# Shaping a minibinder for a Streptomyces metallo-hydrolase

The target is an M20/M25/M40 family metallo-hydrolase from an unclassified Streptomyces, possibly just one domain of it.

Target sequence: MTPVAAPETQPPRAEVKAAVELYLALHRAPELSGAEHATAALLADRLTALGLTVHRGLAGTPSFLAELRNGPGPTVLIRTELDALPVTEATGLPYASTVPGAMHACGHDLHAAAALGVVSVLNDY

Starting binder, 67 residues: FGVYSFNDEDDVDKLIYEDTLDYDGDKMFLRLKNFDFKSVKKLMFKFIFEIFLEFSKEYGIKDPSDF

Predicted starting complex, target first:
Amino acid sequence: MTPVAAPETQPPRAEVKAAVELYLALHRAPELSGAEHATAALLADRLTALGLTVHRGLAGTPSFLAELRNGPGPTVLIRTELDALPVTEATGLPYASTVPGAMHACGHDLHAAAALGVVSVLNDY
Amino acid sequence: FGVYSFNDEDDVDKLIYEDTLDYDGDKMFLRLKNFDFKSVKKLMFKFIFEIFLEFSKEYGIKDPSDF
């Protein structure tokens, strides 16, 4: 059984724009390690709305697992981090963190948004 | 982030379990059954690039390090 290939074309514009909006939402509301409750809920709720099976609160933490079933075959696992760093954002940007002393300075918000975009594409095929 | 391929579901479960207990930050795990590893990984990088481009057009950002 040959695994299903992701499309070779550019991601659909609608899915890219949705991912940008998700990135901005995550960047504005960073949460530190161990306290990523709203981040986890936002992402898990989106994945649930896409029809994935979601297992929340792994080992009593904000970590979670979402599964996209597509028949028997090998598993591709994407792992992204949820945490922001204890850094005050002084960028003055319109999407800057609204949480004093916390900022996504390592790009984990970008990675999470991209991963959601990947799932949105794979879920439609 | 990381993108991995497994033929054995026990190995997937083991990675998730061990990684969850590692206090290096909390994680989102996406288990994608019966998809091609290389094409999924490529799509992940395409999304990262496309988010940056679309964001740059809207906010005038030219350097990914500003993310």

The site combines a sheet with neighboring helices. The binder's first strand pairs with target residues Thr75 to Arg79, and its second runs between that stretch and target Phe64 to Leu68. Its first helix covers the sheet, while its second lies along the target helices around Val16 and Ala114.

Every structure and binding effect here is a computer prediction, not a measurement. Each round makes substitutions in the best binder design so far.

## Round 1

Changing Tyr17 to Glu, Lys27 to Asn and Lys46 to Ser strengthens predicted binding, so all three carry forward. Position 17 has no steady target contact either way, and Ser46 gives up a hydrogen bond to the target's Glu8 backbone. On the second strand, Asn27 keeps its backbone pairing but leaves target Glu81. Removing a positive charge beside target Arg79 may help, though no substitution is tested alone.

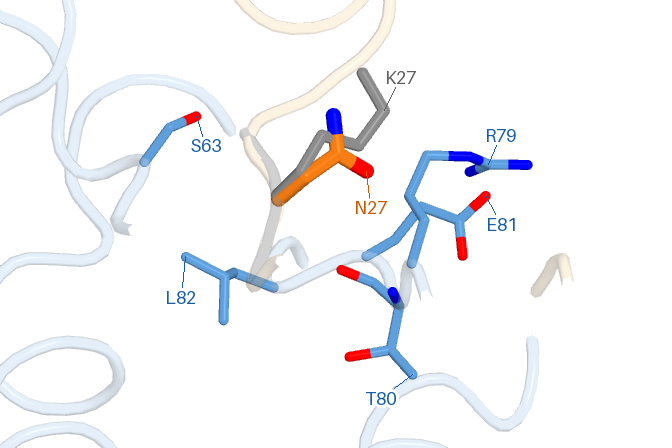
Lys27 to Asn near target Ser63, Arg79 and Glu81, with the old side chain gray, the new one orange and the target blue. These views use one predicted model apiece and draw its polar contacts as dashes; the text goes by what most predictions agree on, which may be fewer bonds.

## Round 2

With Phe1 to Gln, Arg31 to Tyr and Leu32 to Arg, the design underperforms badly in silico. Gln1 trades target Thr80 for Glu81 and His108, and Tyr31 forfeits the salt bridge to target Glu67. Arg32 keeps its strand pairing but loses side-chain contact with target Val76 and Ile78. A charge plausibly suits that greasy patch poorly.

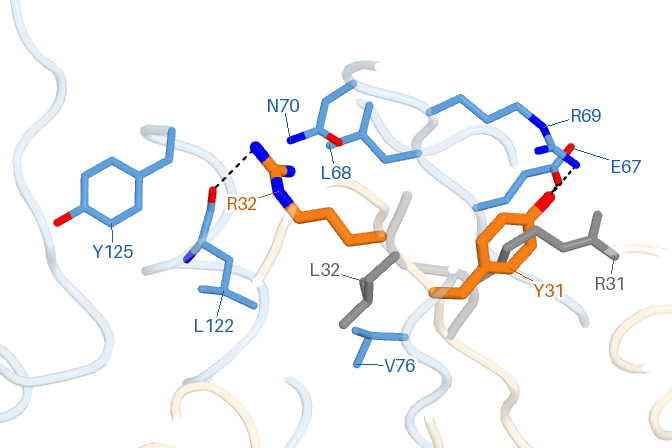
Arg31 to Tyr and Leu32 to Arg near target Glu67, Leu68 and Val76.

## Round 3

Phe67 to Leu, at the binder's C-terminus, is predicted to stabilize the complex and is kept. Leucine touches target Tyr23 as well as Leu110, which the phenylalanine already met. The smaller side chain may fit better, but phenylalanine also reached that tyrosine in the starting design, so the contact is an incomplete explanation.

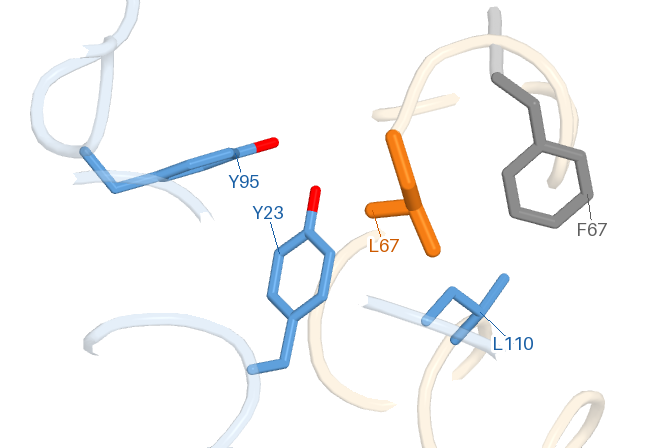
Phe67 to Leu among target Tyr23, Tyr95 and Leu110.

## Round 4

Predicted binding is weaker when Phe6 becomes Asn. This first-strand position still pairs with the backbone of target Thr75 but no longer covers target Leu77. A small polar group probably cannot replace the ring's hydrophobic contact.

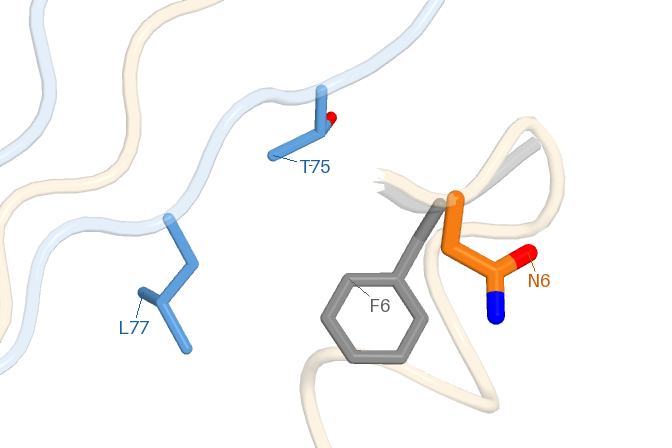
Phe6 to Asn beside target Thr75 and Leu77.

## Round 5

Phe1 to Pro, Leu15 to Pro and Glu54 to Asp together underperform in silico. Asp54, on the second helix, adds a salt bridge to target Lys17. However, Pro15 loses target Leu77 and may distort the first helix. The first strand also slips out of register, with binder Gly2 pairing to target Thr75 instead of Arg79 and Pro1 landing by target Gly73.

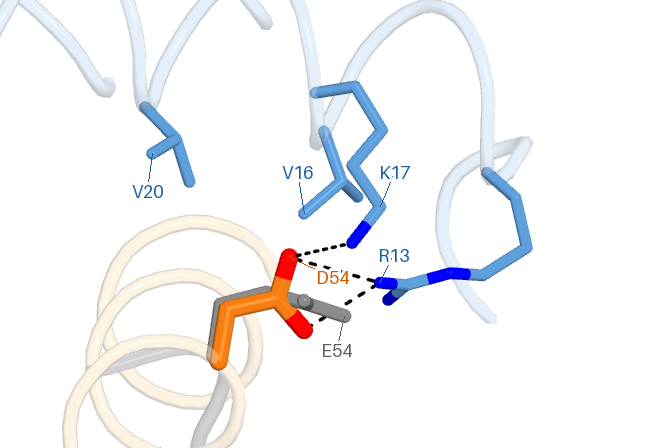
Glu54 to Asp near target Arg13, Lys17 and Val20.

## Round 6

Thr20 to Ser, Arg31 to Leu and Leu32 to Lys are predicted to destabilize the complex sharply. Ser20 lets go of target Leu58, and Leu31 exchanges the salt bridge with target Glu67 for nonpolar contacts. Lys32, like the earlier arginine, withdraws from target Val76 and Ile78. Both rounds alter positions 31 and 32 together, so their effects cannot be separated.

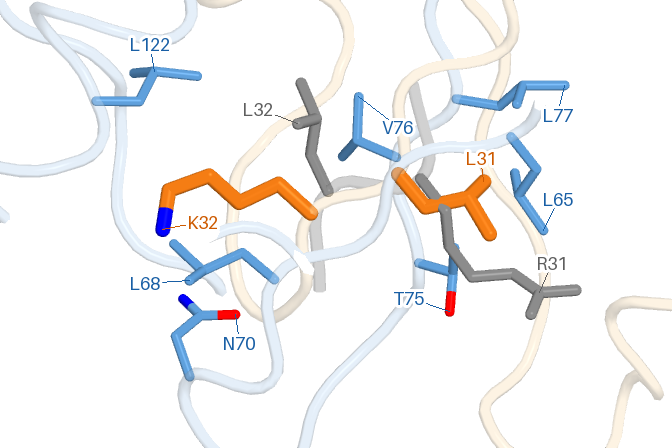
Arg31 to Leu and Leu32 to Lys near target Leu65, Leu68 and Val76.

## Round 7

Combining Val3 to Ala, Val40 to Gly and Tyr59 to Asp makes predicted binding much weaker. Ala3 loses target Ile78, Gly40 loses target Val76, and Asp59 leaves target Pro94 and Tyr95. Each strips away hydrophobic surface, and glycine may also loosen the second helix.

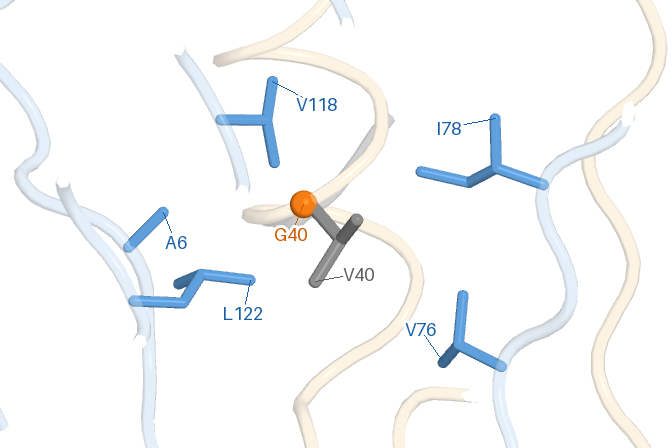
Val40 to Gly near target Ala6, Val76 and Ile78.

## Round 8

The variant with Glu9 to Val, Phe37 to Leu and Leu67 to Phe falls far behind in silico. Val9, on the first helix, cannot keep the hydrogen bond to target Thr75, while positions 37 and 67 retain their partners. Undoing round 3 probably contributes, but the contacts do not account for so large a drop.

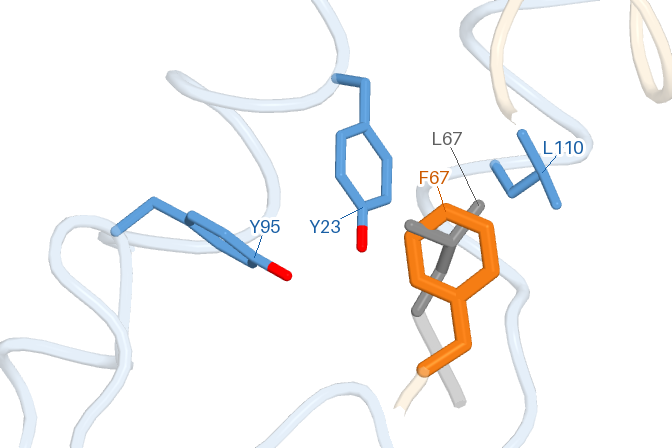
Leu67 to Phe among target Tyr23, Tyr95 and Leu110.

## Round 9

Predicted binding weakens greatly with Asn27 to Thr, Leu32 to Ser and Asn34 to Ile. Thr27 preserves its contacts, but Ser32 is too short to cover target Val76 and Ile78. In the following loop, Ile34 loses asparagine's hydrogen bonds to target Val4, Asn70 and Pro74. Either loss could be costly.

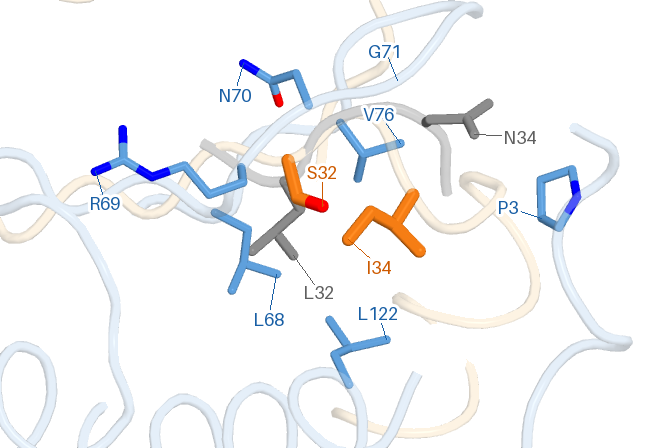
Asn34 to Ile and Leu32 to Ser near target Leu68, Asn70 and Val76.

## Round 10

Phe29 to Asp is predicted to destabilize the complex. The aspartate, in the middle of the second strand, gains a salt bridge with target Arg79 but loses target Leu58. It also puts a charge against target Leu65 and Leu77, which likely costs more than the bridge returns.

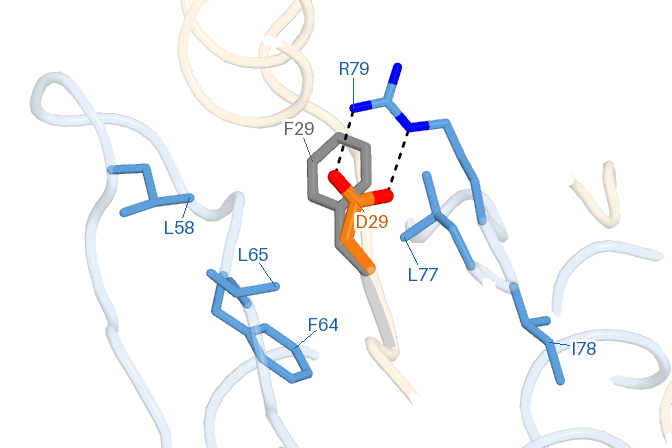
Phe29 to Asp among target Leu58, Leu65, Leu77 and Arg79.

## Round 11

A design carrying Gly2 to Glu, Asp24 to Lys and Phe55 to Met outperforms in silico and becomes the best design so far. Glu2 keeps the backbone pairing with target Arg79. Lys24 removes a negative charge near target Asp83, possibly easing repulsion. Met55 leaves target Val20 but still meets target Tyr23, Leu24 and Tyr95. None can be credited individually.

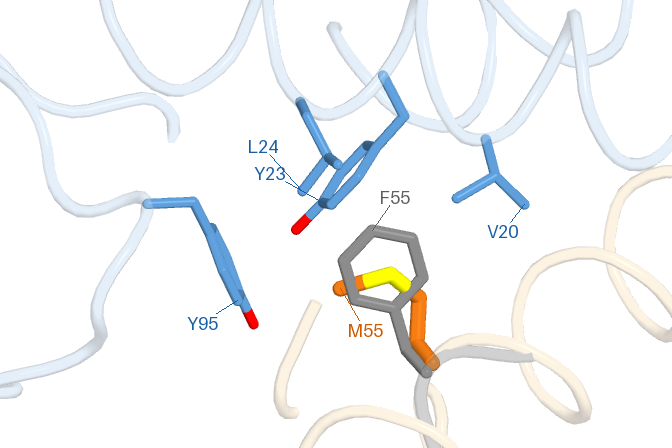
Phe55 to Met beside target Val20, Tyr23, Leu24 and Tyr95.

## Round 12

Ser5 to Leu, Asp19 to Leu and Asp26 to Gly yield stronger predicted binding and are retained. Leu5 reaches target Pro74. Leu19 rests against target Arg79 in place of a salt bridge, and binder Glu2 now forms that bridge. Gly26 removes a loop carboxylate that sat near target Glu36 and Asp83, while keeping its backbone bond to target Leu82. Less repulsion and more nonpolar contact may both contribute.

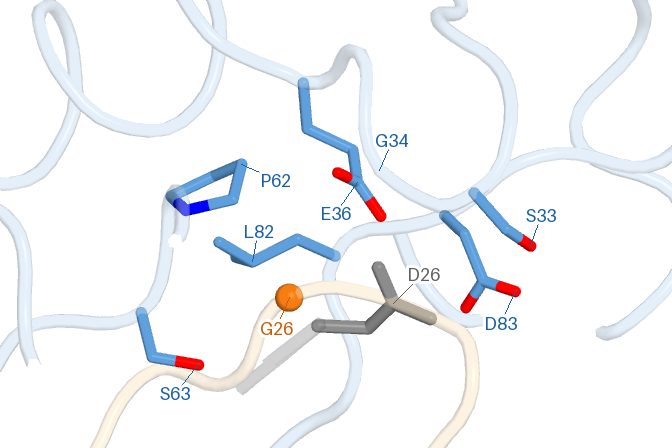
Asp26 to Gly near target Glu36, Leu82 and Asp83.

## Round 13

Asn27 to Gln, Leu32 to Met and Met44 to Trp lower predicted binding. Gln27 loses a side-chain hydrogen bond to target Ser63, while Met32 keeps leucine's partners. Trp44 adds a bond to the backbone of target His111, although its bulk may crowd the helix around target Ala114 and Ala115.

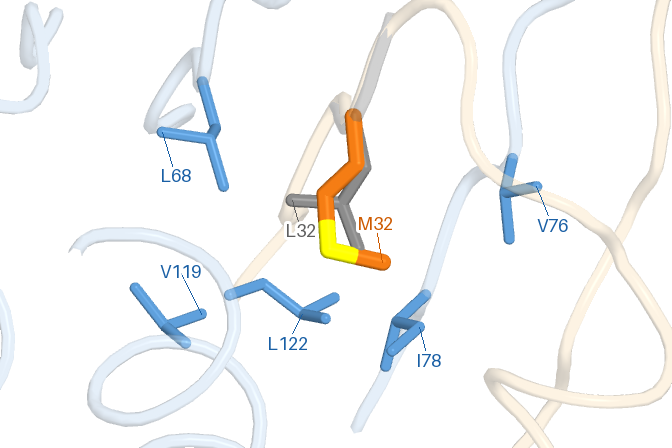
Leu32 to Met among target Leu68, Val76 and Ile78.

## Round 14

Tyr4 to His, Leu32 to Met and Glu50 to Gln leave predicted binding about level, and are not adopted. His4 keeps its backbone pairing with target Leu77 but loses the side-chain contact, and Gln50 stays against target Pro11 and Val16. Met32 again fills leucine's place, hinting that the previous round's decline comes from position 27 or 44.

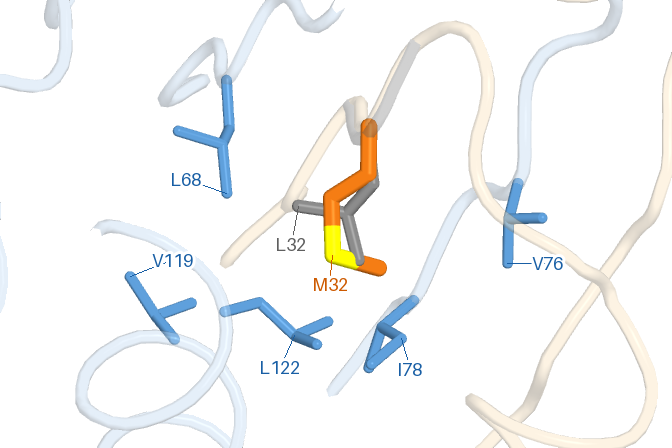
Leu32 to Met with target Leu68, Val76, Ile78 and Leu122.

## Round 15

Together, Phe29 to Trp, Arg31 to Lys and Val40 to Leu underperform in silico. Lys31 preserves the salt bridge to target Glu67. Trp29 loses target Leu58, as aspartate did, and Leu40 swaps target Ile78 for Leu122. Larger hydrophobic side chains may simply fit these spaces less well.

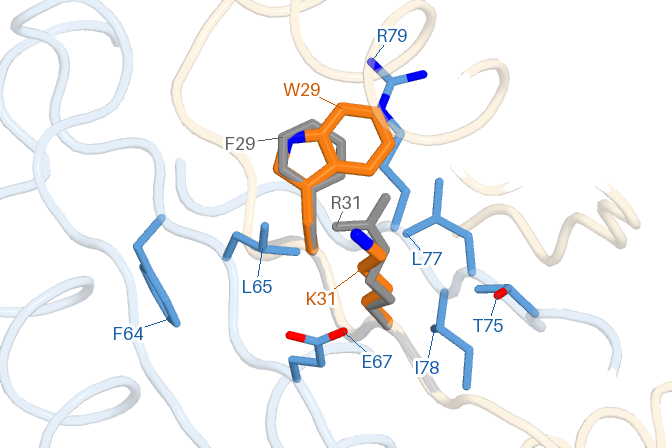
Phe29 to Trp and Arg31 to Lys near target Leu65, Glu67 and Leu77.

## Round 16

Predicted binding is essentially unchanged by Glu2 to Arg, Leu5 to Gly and Ser39 to Arg, so these are set aside. Arg2 drops both the salt bridge to target Arg79 and the like-charge pairing with target Glu81. Gly5 leaves target Pro74, and Arg39 leaves target Ala6. These contacts may be dispensable, or offset by new ones to target Thr9.

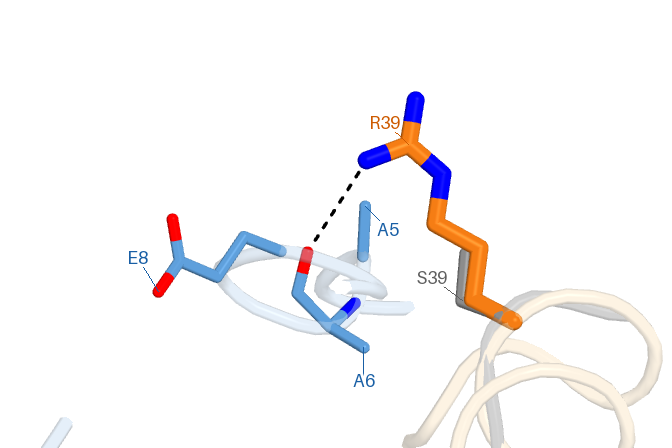
Ser39 to Arg near target Ala5, Ala6 and Glu8.

## What the predictions favor

The best design comes from round 12 and includes the substitutions from rounds 1, 3 and 11. It far outperforms the start in silico, with a confidently predicted interface.

Final binder: FEVYLFNDEDDVDKLIEELTLDYKGGNMFLRLKNFDFKSVKKLMFSFIFEIFLEMSKEYGIKDPSDL

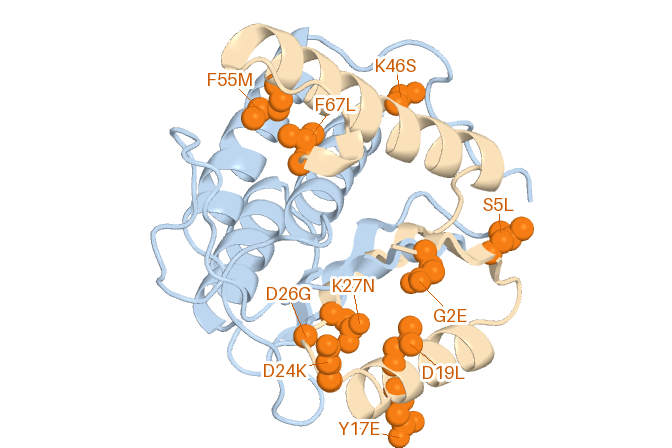
The whole final complex, with the target pale blue, the binder pale orange and side chains that differ from the start as orange spheres.

The predictions favor binder strands paired in register with the target sheet and lined with hydrophobic side chains. Single substitutions give the clearest evidence: Phe6 over target Leu77, Phe29 among target Leu58, Leu65 and Leu77, and Leu67 beside target Tyr23 and Leu110.

Grouped substitutions suggest leucine or methionine at binder position 32, against target Leu68, Val76 and Ile78, with valines at 3 and 40 nearby and Tyr59 over target Tyr95. They also support binder Asn34 for bonding to the target's loops, and a positive residue at 31 facing target Glu67. The binder's Met28, Leu30, Phe47 and Ile51 make broad nonpolar contacts but are untested.

The modelled results argue against charged or small polar residues in the hydrophobic core, even when they gain a salt bridge. More tentatively, they discourage acidic binder residues near target Glu36 and Asp83, proline in the first helix, and extra bulk at binder positions 29, 40 and 44.